The starting design is a 63-residue minibinder that lays three strands, their adjoining loops and part of a helix against signal peptidase I from Paenibacillaceae. All structures here are computed, and every verdict on binding is a prediction drawn from them, not a measurement.

Target sequence: MQTLMVIIMLAFSVFTSETQSNESTFISEGNSMAPFLQNEEKLIVDKDYYKSHPVAHGDVIVFKDDKNKTHVKRVISISGDIMEYKEDTLYINNKPVDEPYLTEYKLEAKQDETLRVTEDYGPYTIPQGTVFVLGDNRWNSYDSRVFGPIKVGQIIGKVVK

Starting binder: MRDVRVLRSRWRTSLRTGERYRLVLFSFRTRNGRPAKQFVRYLADGRHLDYDDFYDAFQAALR

The binder's first strand runs past target Asp112, Thr114 and Leu115, while the second and third cover target Glu119, Trp139 and Val146. Each step makes one or two swaps in the incumbent, the best binder so far, and is compared with it.

The binder bearing Arg16 to Pro is predicted to stick to the target worse than the incumbent. Arg16 forms a salt bridge from a loop to target Glu104, and the variant cannot be placed reliably. Proline removes the charge and restricts the backbone, and either could be responsible.

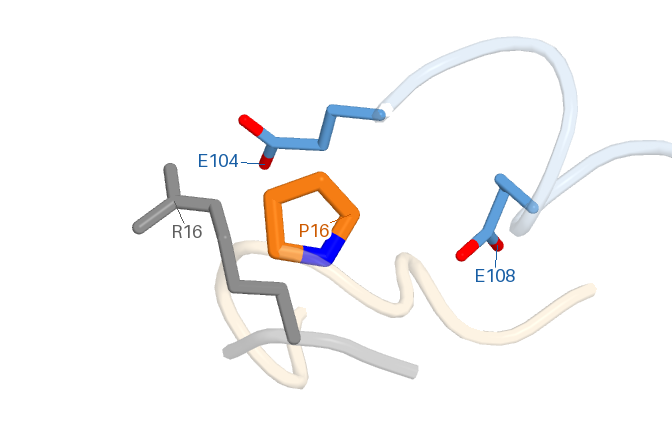
Arg16 to Pro near target Glu104 and Glu108, with the old side chain gray, the new one orange and target residues blue. In every panel, a dashed line is a polar contact in that particular model; the text goes by what most predictions agree on, which may be fewer bonds.

Swapping Thr13 to Arg and Val40 to Phe has essentially no effect on predicted binding. Before and after, position 13 only grazes target Glu108 and Gln111, and position 40 target Trp139, so the extra bulk apparently finds little to grip. Binder Tyr21 loses its packing against target Glu108, and neither swap is kept.

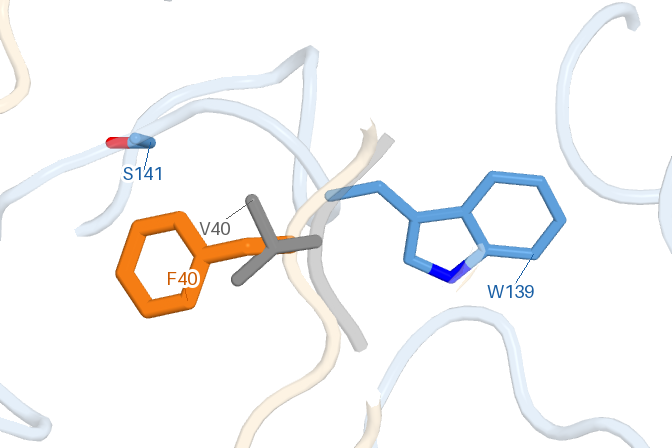
Val40 to Phe beside target Trp139 and Ser141.

Gln38 to Asp, set against the incumbent, is computed to be weaker. The glutamine hydrogen-bonds to the backbone of target Ser141 and rests against Arg145, whereas the variant has no dependable placement. Aspartate is shorter and lacks an amide donor, which probably costs that bond.

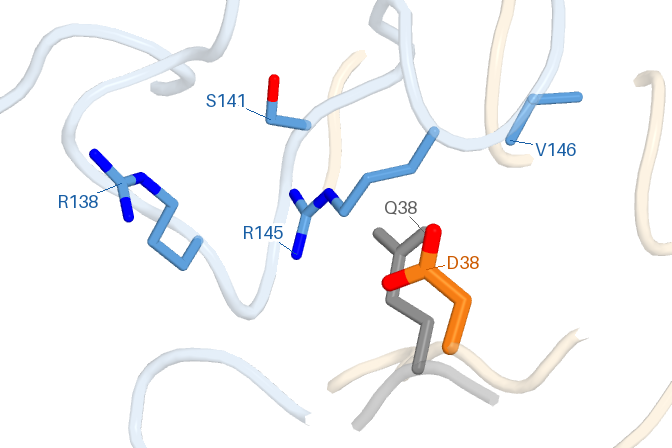
Gln38 to Asp among target Arg138, Ser141 and Arg145.

With Phe28 to Glu and Asp50 to Thr, the binder is expected to hold less well than the incumbent. Phe28 covers target Val146, and Asp50 hydrogen-bonds to the backbone of target Asn31. No clear complex emerges. A carboxylate facing nonpolar valine is a plausible cause, though the swaps are not separated.

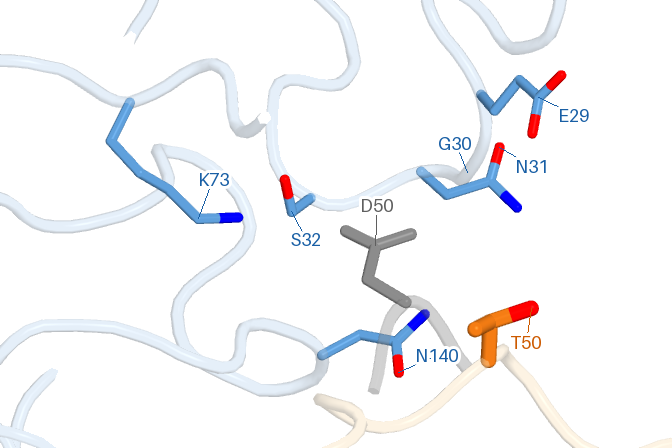
Asp50 to Thr near target Gly30, Asn31 and Asn140.

Arg12 to Tyr greatly improves predicted binding and gives a new incumbent. On the first strand, arginine forms a salt bridge with target Asp112 and touches Leu115. Tyrosine hydrogen-bonds to Asp112 instead and lies against target Gln111, Asp112 and Leu115, while binder Tyr21 gains a hydrogen bond to Gln111. A broad ring with a polar tip seems to suit this partly charged, partly greasy patch.

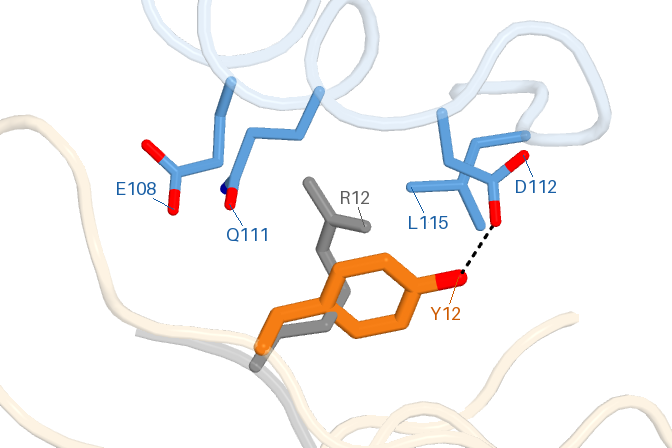
Arg12 to Tyr with target Gln111, Asp112 and Leu115.

Met1 to Arg with Tyr55 to Lys is modelled as about equivalent to the incumbent, which stays. Met1 touches target Val146, and helical Tyr55 meets target Asn140 and the Ser141 backbone. Neither replacement holds a lasting contact, but gains elsewhere, including a salt bridge from binder Asp53 to target Lys67, may compensate.

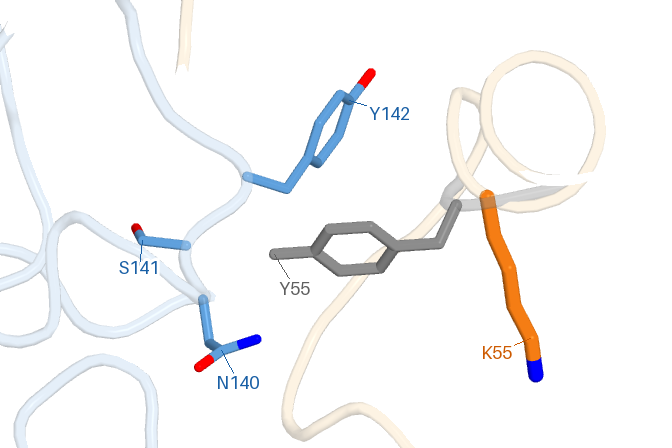
Tyr55 to Lys beside target Asn140, Ser141 and Tyr142.

The binder bearing Arg34 to Leu and Phe39 to Arg is predicted to stick better, and both third-strand swaps carry forward. Leucine keeps the contact with target Tyr124, offering its ring a nonpolar partner. Phe39 lies against target Leu115, Arg116, Glu119 and Trp139, whereas Arg39 forms a salt bridge with Glu119 and a hydrogen bond to the target's Thr114 backbone while still touching Leu115. Either swap could supply the gain.

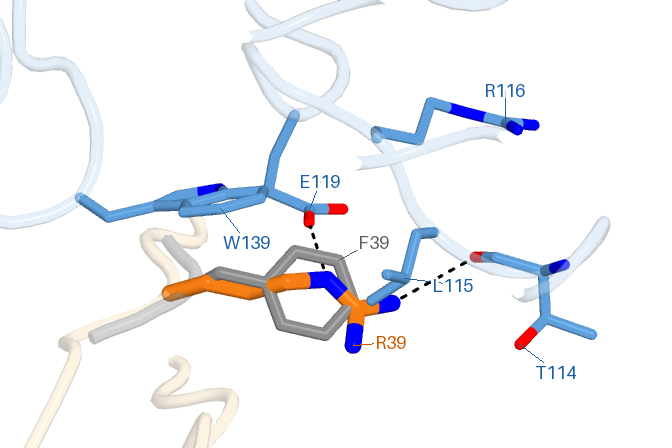
Phe39 to Arg among target Thr114, Leu115, Glu119 and Trp139.

Leu23 to Phe with Leu34 to Val weakens computed binding. Phenylalanine keeps the same partners, target Leu115 and Trp139, while the shorter valine meets target Tyr121 in place of Tyr124. Despite new contacts elsewhere, binder Thr13 and Leu15 lose backbone hydrogen bonds to target Gln111 and Glu108, suggesting a looser seat on that helix.

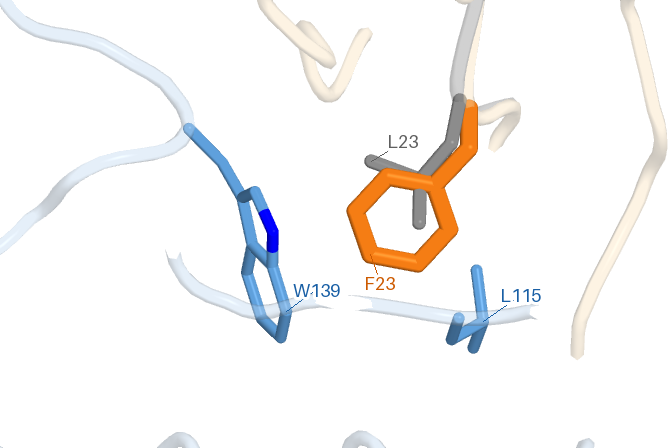
Leu23 to Phe against target Leu115 and Trp139.

Thr30 to Ser with Asp50 to Thr is predicted to be stronger than the incumbent and replaces it. Where Thr30 only brushes the target, the smaller serine hydrogen-bonds to the backbone of target Arg145 and Val146, and nearby binder Asn32 gains a bond to target Tyr121. Thr50 trades target Gly30 and Asn31 for Asn140. Losing a methyl group may let the second strand settle closer, but neither swap is tested alone.

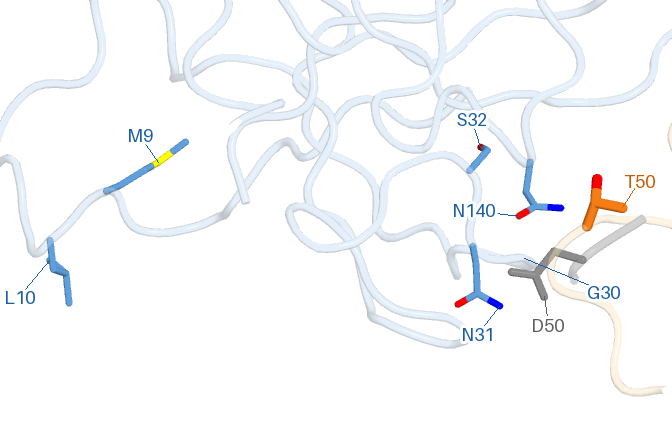
Asp50 to Thr with target Gly30, Asn31 and Asn140.

Carrying Tyr21 to Ala and Gln38 to Asn, the binder is expected to stick far worse, and its position becomes uncertain. Tyr21 hydrogen-bonds to target Glu108 and Gln111, and Gln38 to the target backbone at Arg138 and Ser141. Alanine cannot make the former bonds, and asparagine may be too short for the latter.

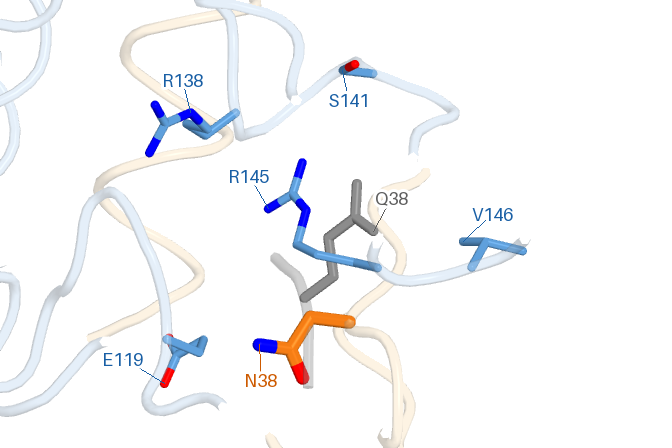
Gln38 to Asn near target Arg138, Ser141 and Arg145.

Leu34 to Arg sharply weakens predicted binding and leaves no trustworthy arrangement. This lone reversal suggests that a nonpolar side chain against target Tyr124 matters in the incumbent. Earlier designs accommodate arginine here, however, and the contacts do not explain why it now costs so much.

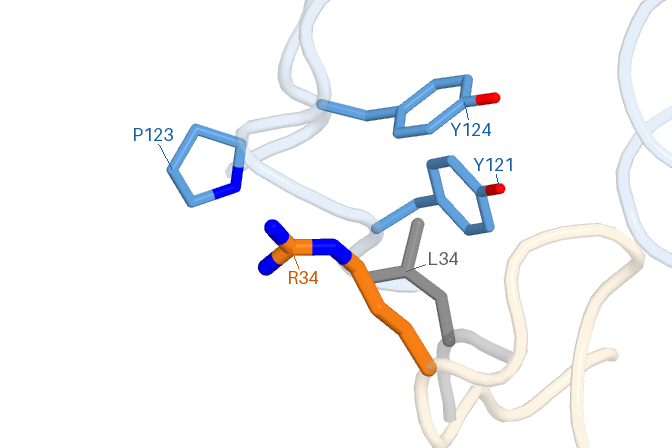
Leu34 to Arg beside target Tyr121, Pro123 and Tyr124.

Arg10 to Pro, compared with the incumbent, is computed to be far weaker, with no settled complex. The swap removes a salt bridge to target Asp112. Proline also lacks a backbone amide hydrogen and may disrupt the first strand, so charge need not be the whole cause.

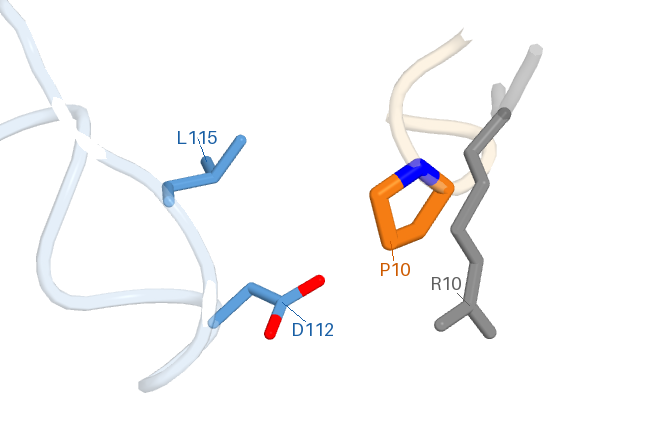
Arg10 to Pro near target Asp112 and Leu115.

The binder bearing Tyr21 to Arg and Phe54 to Tyr is predicted to hold far less well and cannot be positioned with confidence. Flexible arginine may fail to reproduce the tyrosine's fit against target Glu108 and Gln111. Helical Phe54 rests on target Ser141 and Tyr142, where an added hydroxyl might lack room. Either swap could be at fault.

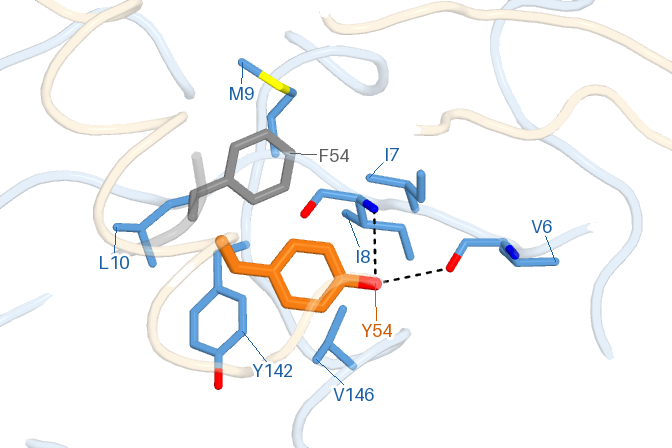
Phe54 to Tyr with target Tyr142 and Val146.

Leu34 to Glu with Leu49 to Glu greatly weakens modelled binding, leaving the new contacts unresolved. Leu34 leans on target Tyr124, and Leu49, in a loop, on target Asn31 and Asn140. Partly burying carboxylates against these uncharged residues is probably costly.

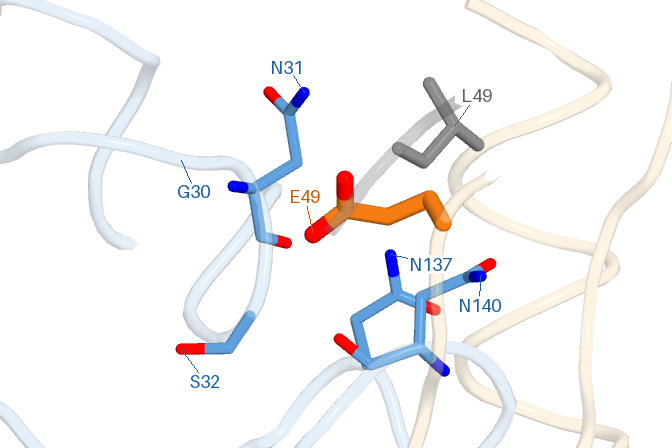
Leu49 to Glu near target Asn31 and Asn140.

Ser30 to Glu with Asn32 to Val is predicted to be much weaker than the incumbent, and no reliable placement is found. Glutamate is bulkier than serine and cannot donate its hydrogen bonds to the target backbone at Arg145 and Val146. Valine likewise lacks the amide that bonds to target Tyr121, so both may contribute.

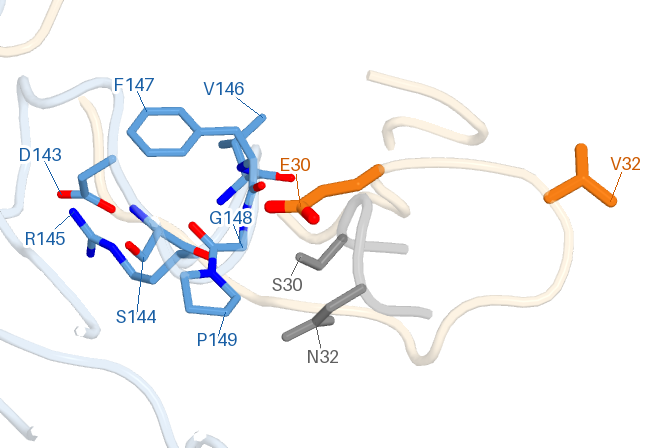
Ser30 to Glu and Asn32 to Val near target Arg145, Val146 and Gly148.

With Arg8 to Lys, the binder is expected to stick far worse than the incumbent. Arg8 hydrogen-bonds from the first strand to target Thr114, and the variant's position is unclear. Since lysine keeps the charge, arginine's reach or forked set of donors may matter, although this contact hardly explains so large a loss.

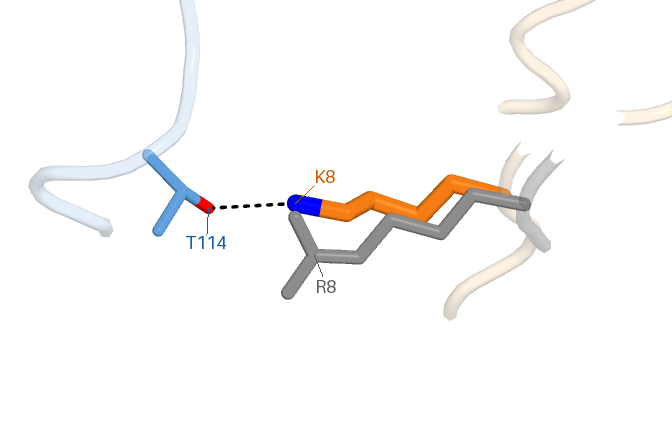
Arg8 to Lys beside target Thr114.

Tyr51 to Gln severely weakens predicted binding and yields no convincing complex. This loop tyrosine only skims target Lys69, His71 and Tyr142, so its contacts do not account for the result. Its ring might support the binder's own shape.

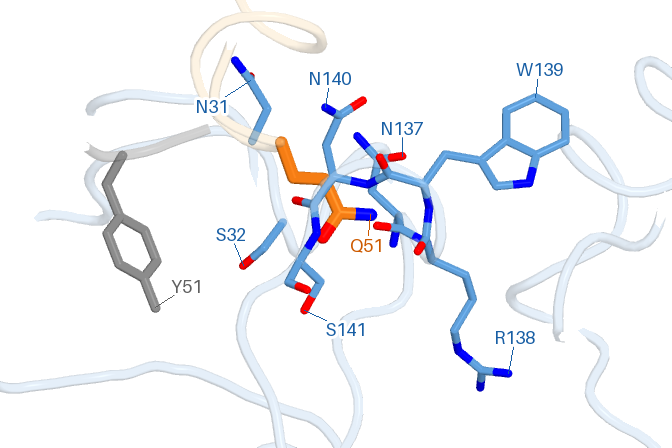
Tyr51 to Gln near target Asn31, Asn140 and Ser141.

Tyr51 to Trp with Tyr55 to Ile is computed to be roughly equivalent to the incumbent and is not kept. Both tyrosines make only glancing contact in the incumbent, and neither replacement steadily touches the target. Tolerance of tryptophan fits a structural role for an aromatic ring at position 51.

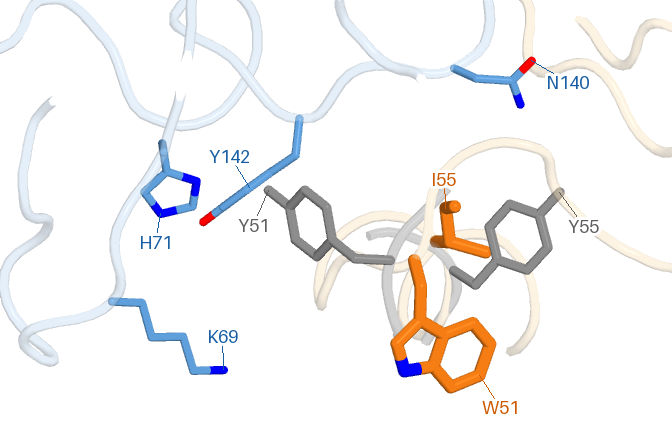
Tyr51 to Trp and Tyr55 to Ile with target Lys69, His71, Asn140 and Tyr142.

The binder bearing Leu15 to Glu and Leu25 to Gln is predicted to stick far worse, with no well-defined placement. Leu15 nestles against target Glu108 and Gln111, and Leu25 against target Glu119. Repulsion between the new glutamate and Glu108 is plausible, as is lost packing at either site.

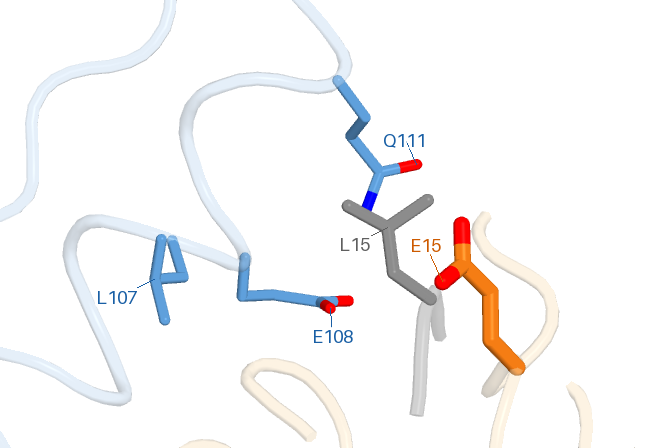
Leu15 to Glu beside target Leu107, Glu108 and Gln111.

The best design overall carries Arg12 to Tyr, Thr30 to Ser, Arg34 to Leu, Phe39 to Arg and Asp50 to Thr. It is modelled with confidence and is predicted to bind far better than the start.

Final binder: MRDVRVLRSRWYTSLRTGERYRLVLFSFRSRNGLPAKQRVRYLADGRHLTYDDFYDAFQAALR

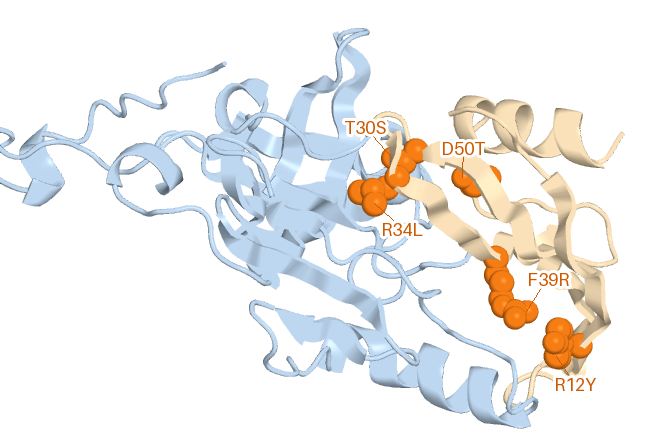
The whole final complex, with the target pale blue, the binder pale orange and side chains that differ from the start as orange spheres.

Along the target stretch from Glu108 to Leu115, the predictions favor binder tyrosines that both pack and hydrogen-bond, most clearly at position 12 and probably at 21, alongside arginines at 8, 10 and 16. They also favor binder Leu34 against target Tyr124, and binder Gln38 reaching the target backbone. Paired swaps give less direct support to binder Arg39 opposite target Glu119, to a small donor at 30 beside the target's Arg145 and Val146 backbone, to binder Asn32 and Thr50, and to nonpolar side chains at 15, 25, 28, 49 and 54. Binder position 51 appears to want an aromatic ring, while 1, 13, 40 and 55 tolerate the changes tried.

The predictions disfavor proline at binder positions 10 and 16, shortened hydrogen-bond donors at 8 and 38, arginine at 34 in the final setting, and, on the evidence of paired swaps, glutamate in place of a leucine or phenylalanine that rests on the target.